The binder covers a patch of strands, loops and short helical turns on the benzene dioxygenase ferredoxin subunit from Alphaproteobacteria, a surface that mixes acidic side chains, aromatic rings and exposed backbone. All structures and binding changes here are a computational model's predictions, not observations.

Target: MTETRISIGRADEWADGDIHRIEGEPPIAVYNDGGTFYATTDWCTHDRASLAEGWVEDGAIVCPWHMAKFCLRTGKALTAPASVDLECFQVTVEDNEVFVVRSMPS

Starting binder, a 67-residue helical miniprotein: DPEEEIRKAYMRYALKKIREFIEKGLVSKILLEKARRIYSRRQDFFKRNPEFEEEFLRLLNEVEALN

Computed backbone of the complex, before any changes:
């Protein structure tokens, strides 16, 4: 397993509530919640909707198809119909640059 | 149809969120791309619910004009 750091731009270029989708297998969604950055798999565990098409609200991501909520910090499914937690990824901010760490098979 | 009511609830929520971004001056290329994807992925919904399409396009046009 090899860890890859993916730059997703400067932290101050993201509006509050913006979500970036990083293409991949699986794709990753990165969220700006009031200046704190989180990352999860982009696919909602209930309906496979893209969470990047959803909305950040009160520390959670709201899925676009069935409005299931997941905690951004932990990935925990918070409301029905979701019952399976999201995988989270580490996000670091270094010198105002945002990085996501994902493990890649090697 | 309960599934259709859920789809309408999401669309009302999405319209509200887009309007909030506009009001807060948070319109960006990211929001524009997101609004375009929401529109393109829900064509059948908009055909069934033209009042939602009318409002969504009004907001999408505003997001486009602000970029």

Every swap is in the binder. Each mutant is made from and compared with the working design, the best so far.

Problem. L31, in the binder's second helix, rests against target W55. How does L31→R stack up against the working design on binding?

Solution. Behind it, by prediction. The mutant has no reliable bound arrangement. A charged side chain probably suits this position less well than an oily one.

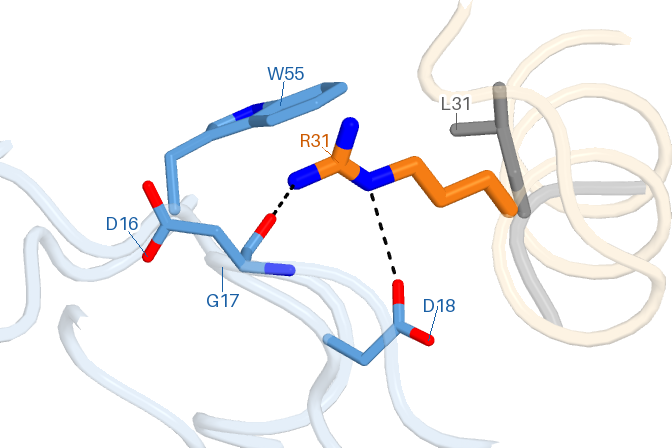
L31→R near target D16, G17, D18 and W55, with the old side chain gray, the new one orange and target residues blue. Dashes in these pictures mark polar contacts in a single prediction; some don't hold up in repeat predictions, and the text doesn't count them.

Problem. K17, in the first helix, lies against target W55 and forms a salt bridge with E57. Is K17→P an improvement or a regression?

Solution. A large predicted regression, with no dependable placement on the target. Proline loses the charge and lacks the backbone NH a helix needs, so it likely distorts this one.

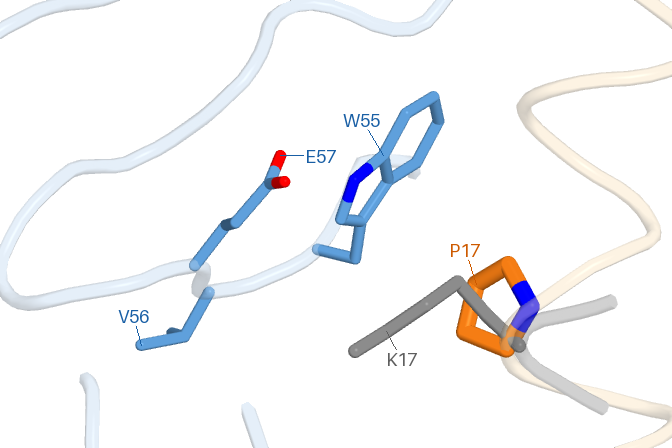
K17→P beside target W55, V56 and E57.

Problem. A14, in the first helix, sits against target W55. Does A14→K strengthen or weaken the complex?

Solution. It is predicted to weaken it greatly, and the binding geometry becomes uncertain. With these neighbors, lysine may have no room where a methyl group fits.

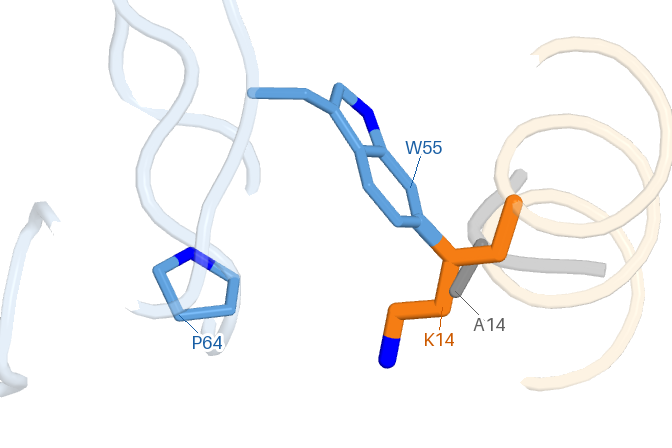
A14→K beside target W55 and P64.

Problem. L26, in the loop after the first helix, touches target A15. Is the L26→K mutant a better binder?

Solution. Yes, it is predicted to be, and it becomes the working design. K26 still touches A15 and adds packing, a salt bridge and a backbone hydrogen bond with target D16. Binder R37 also bonds to target S50 and E53, though it nears the positive R21. The gain could come from either site.

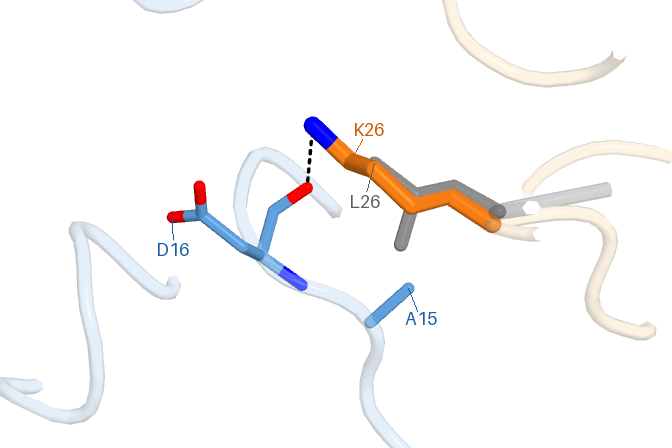
L26→K beside target A15 and D16.

Problem. Y13, in the first helix, covers target W55, E57, V62 and M67 and hydrogen-bonds to E57, while L31 meets W55. True or false: Y13→R + L31→R would cost binding.

Solution. True, the predicted loss is large. R13 touches only W55, and R31 pairs with target D18. Binder Y10 loses its hydrogen bond to W55, and A14 and K17 leave that ring. One new salt bridge apparently cannot repay so much lost contact.

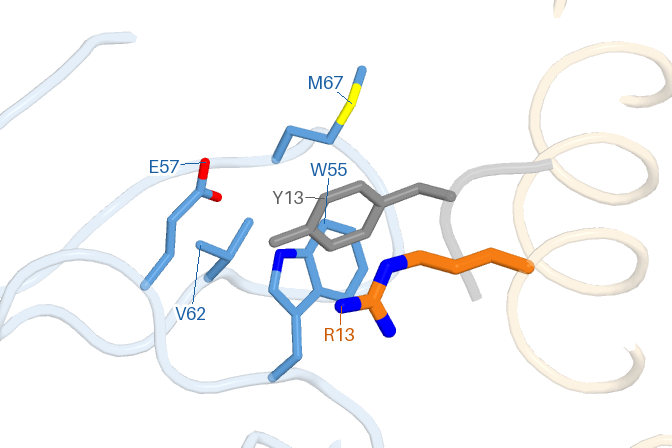
Y13→R with target W55, E57, V62 and M67.

Problem. I6, in the first helix, touches target H66, A14 touches W55, and S40, in the second helix, has no lasting contact. Where does I6→M + A14→V + S40→E stand against the working design?

Solution. Behind it in predicted binding. M6 and V14 keep the same partners and E40 finds none, but binder I18 leaves target W55 and K26 loses its bond to the D16 backbone. The bulkier side chains may nudge the helix, though no swap can be singled out.

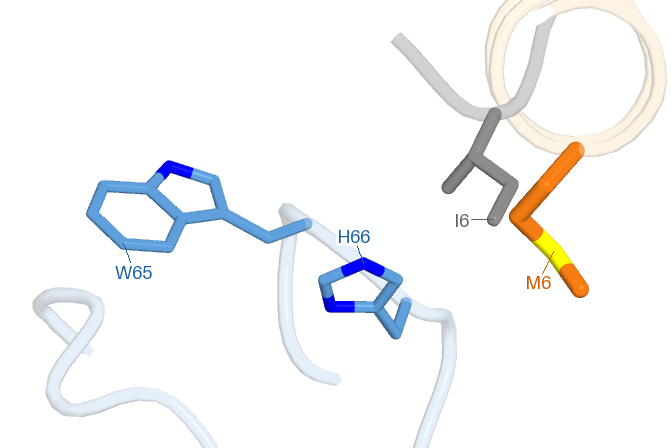
I6→M beside target W65 and H66.

Problem. I6 touches target H66, while K17 and I18, also in the first helix, flank W55. Does I6→L + K17→W + I18→K improve or worsen binding?

Solution. The prediction is far worse, without a trustworthy docking arrangement. Adding a bulky ring and replacing an oily side chain with a charge plausibly spoils the fit around W55.

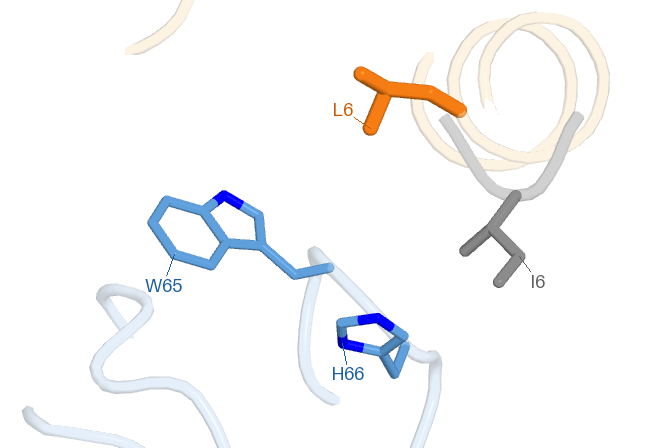
I6→L near target W65 and H66, with the mutant laid onto the earlier design's pose.

Problem. I18 touches target W55. In the second helix, E33 grazes target H20, and R41 rests on E53 and forms a salt bridge with it. Does I18→V + E33→N + R41→D strengthen or weaken the complex?

Solution. It weakens the modelled complex. V18 keeps W55 and N33 has no stable partner, while D41 puts a negative charge beside E53. Binder Y10 loses its bond to the E53 backbone, and I30 leaves target W14. Repulsion is a likely contributor, though it is not tested alone.

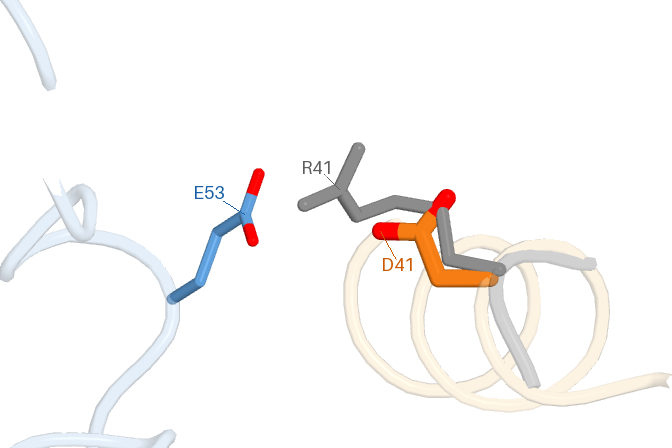
R41→D beside target E53, with the old binder laid onto the new pose.

Problem. With K26 in place, L31 still lies against target W55. Does L31→R make a better binder here?

Solution. No, a much poorer one is predicted. R31 pairs with target D18 and binder K34 bonds to the A52 backbone, but binder Y13, I18 and F21 lose target V62, W55 and G17 respectively. The lost packing seems to outweigh the polar gains.

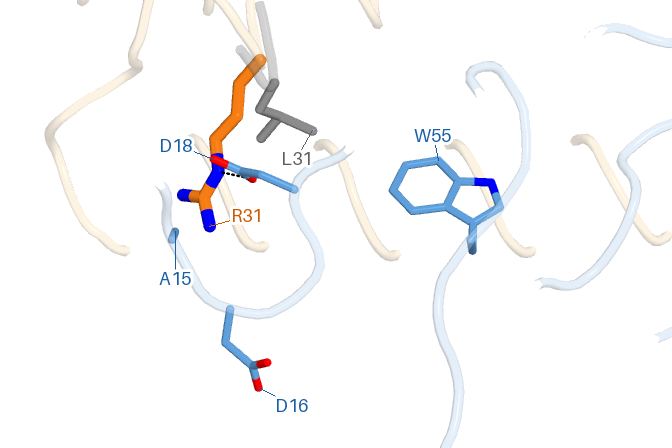
L31→R with target A15, D16, D18 and W55.

Problem. Y13 covers target W55, E57, V62 and M67, and A14 touches W55. K34, in the second helix, lies on E53 and W55 and bonds to the G54 backbone. True or false: Y13→R + A14→K + K34→N would cost binding.

Solution. False, it gains predicted binding and becomes the working design. R13 rests on W55, K14 takes over the G54 bond, and N34 bonds to the backbone of target I19 and A52. Binder I6 and R7 now reach target W65, while I18, F21 and the Y10 hydrogen bond let go of W55. Since A14→K fared badly alone, the swaps probably cooperate, perhaps because the shorter N34 makes room for K14.

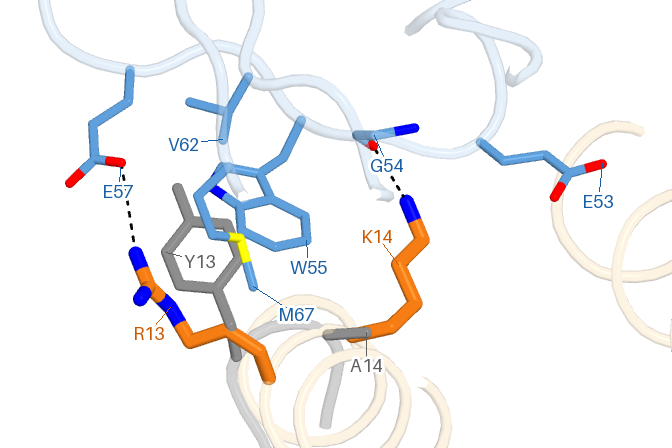
Y13→R + A14→K with target E53, G54, W55, E57, V62 and M67.

Problem. L31 now only brushes target D18. How does L31→R compare with this working design?

Solution. It falls behind in the prediction. R31 gains a salt bridge to D18 and a bond to the target D16 backbone, but binder N34 loses its bond to I19. Leucine may matter for how it seats the second helix.

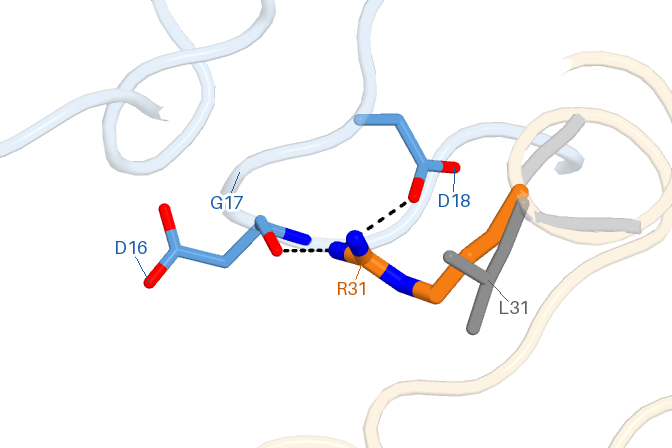
L31→R beside target D16, G17 and D18.

Problem. E51, in the third helix, has no sustained target contact. Is E51→G an improvement or a regression?

Solution. Neither, the two are predicted to be on par, and E51 stays. Glycine makes no contact either, which probably explains the indifference.

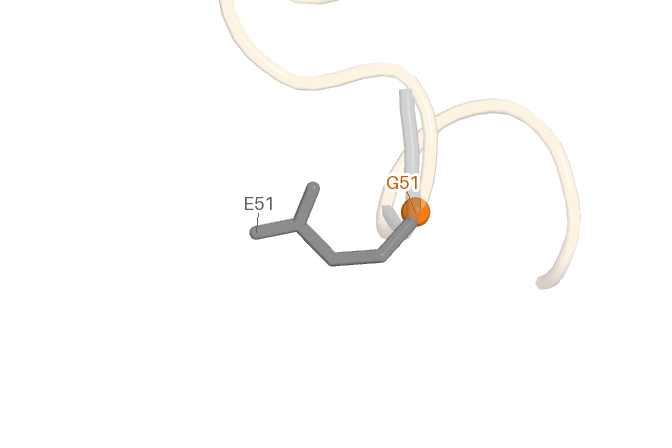
E51→G, with no target residue close enough to draw.

Problem. R7, in the first helix, lies along target W65, and V27, in the loop, has no regular partner. Does R7→S + V27→T strengthen or weaken the complex?

Solution. It is expected to weaken it. S7 hardly reaches W65, and T27 only skims target A15. Arginine's long, flat-ended side chain suits an aromatic face, so losing it may contribute, as may the loop swap.

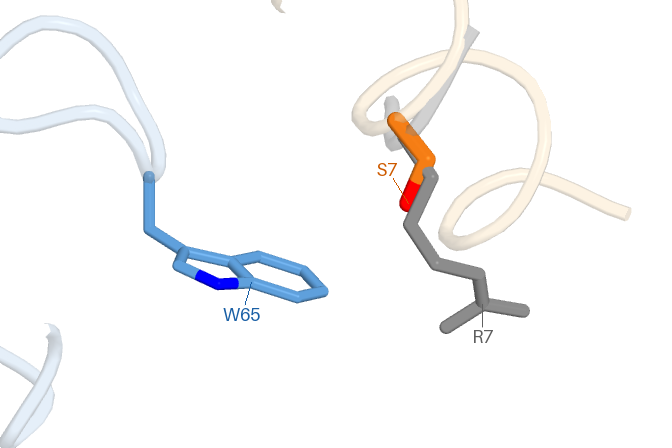
R7→S beside target W65.

Problem. K26 touches target D16 and forms a salt bridge with it. Is the K26→I mutant a better binder?

Solution. No, they are predicted to be about equal, and K26 stays. I26 fits against target A15 and D16, while binder F21 leaves G17. Packing can apparently stand in for the salt bridge here.

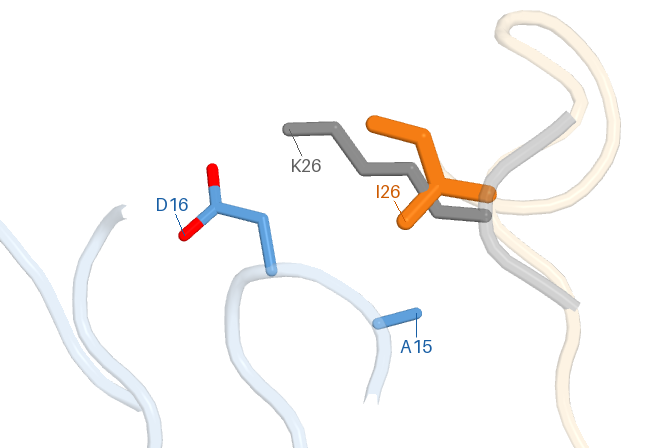
K26→I beside target A15 and D16.

Problem. In the first helix, E3 touches target W65, and Y10 lies on W55 and P64 and bonds to the E53 backbone. N34 bonds to target I19 and A52. True or false: E3→G + Y10→K + N34→A would cost binding.

Solution. True, heavily so in the prediction, and no convincing bound position emerges. Losing an aromatic ring and backbone bonds from both helices likely removes too many anchors, though their shares are unknown.

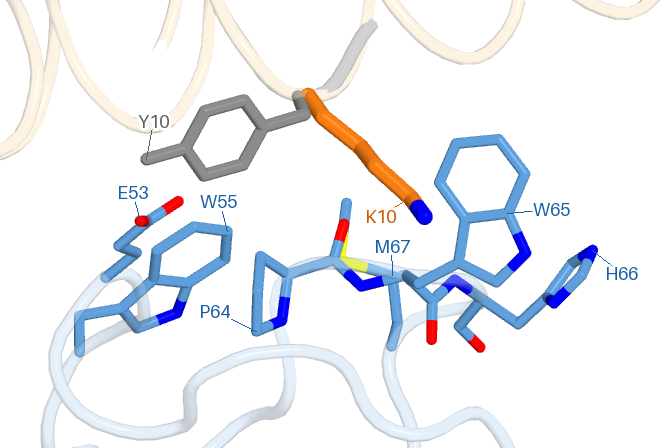
Y10→K near target E53, W55, P64, W65, H66 and M67, with the mutant laid onto the earlier design's pose.

Problem. F21, in the first helix, touches target G17, and A35, in the second, has no persistent contact. How does F21→S + A35→L stack up against the working design?

Solution. Ahead of it in predicted binding, so both swaps carry forward. Neither new residue holds the target, but binder K14 gains packing on W55 and K17 a salt bridge to E57. The effect looks indirect, perhaps a repacking of the binder's helices.

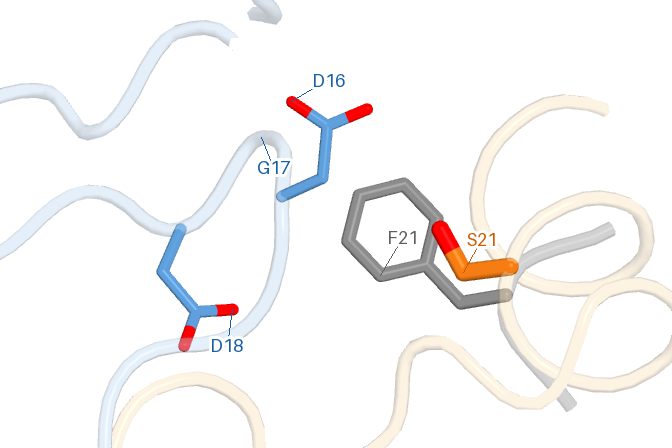
F21→S near target D16, G17 and D18.

Problem. K26 pairs with target D16. R37, in the second helix, bonds to target S50 and E53 but presses against the like-charged R21. Is K26→N + R37→L an improvement or a regression?

Solution. Neither, predicted binding is roughly level, and the working design stays. N26 barely meets target A15 and D16, and L37 rests on R21. Binder R41 loses its packing on E53 and nears R21. Relief from repulsion at position 37 might offset the lost bonds, but the contacts do not settle it.

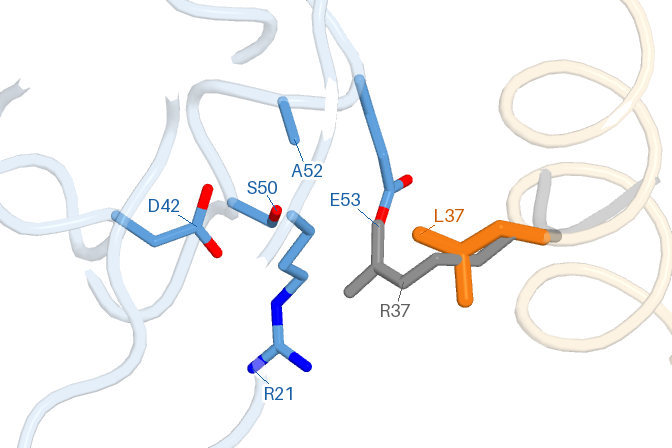
R37→L with target R21, D42, S50, A52 and E53.

Problem. I30, in the second helix, lies on target W14 and D18, and L31 grazes D18. Does I30→V + L31→I strengthen or weaken the complex?

Solution. The model predicts a weaker complex. Both residues keep their partners, so the contacts offer no explanation.

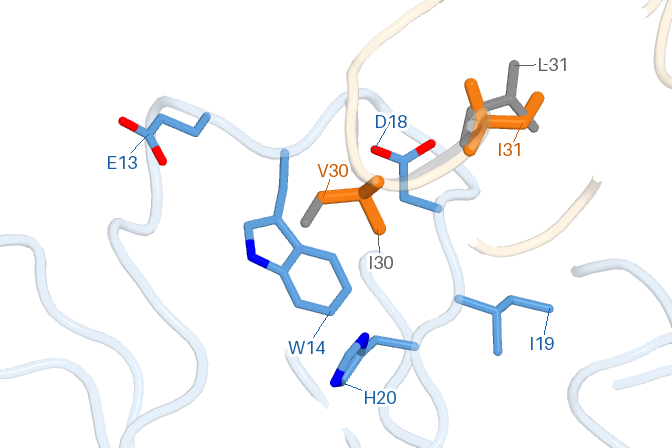
I30→V + L31→I with target E13, W14, D18, I19 and H20.

The best design overall carries Y13→R + A14→K + F21→S + L26→K + K34→N + A35→L. It is predicted to bind far better than the start, with a confidently modelled interface.

Final binder: DPEEEIRKAYMRRKLKKIRESIEKGKVSKILLENLRRIYSRRQDFFKRNPEFEEEFLRLLNEVEALN

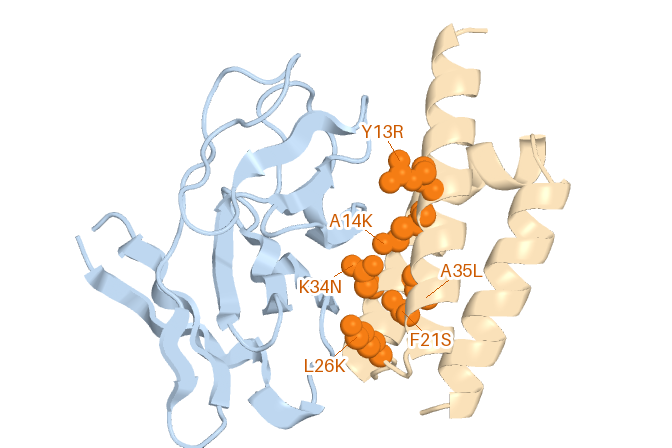
The whole final complex, with the target pale blue, the binder pale orange and the side chains that differ from the start as orange spheres.

The predictions favor a binder that covers target W55 with an aromatic ring at position 10 and long basic side chains at 13, 14 and 17, where R13 and K17 also pair with target E57. R13 and K14 help only in the company of N34, a short polar residue that bonds to the target backbone. Binder I6 and R7 supply packing on target W65, and I30 on W14. Target E53 is best met by positive charge, as from binder R41 and R42. Position 26 accepts lysine or isoleucine, and the pairing of a small residue at 21 with leucine at 35 is favored.

They argue against proline in the first helix, arginine in place of L31 even when it makes a salt bridge, and probably an acid facing target E53 or the loss of Y10 and N34 together.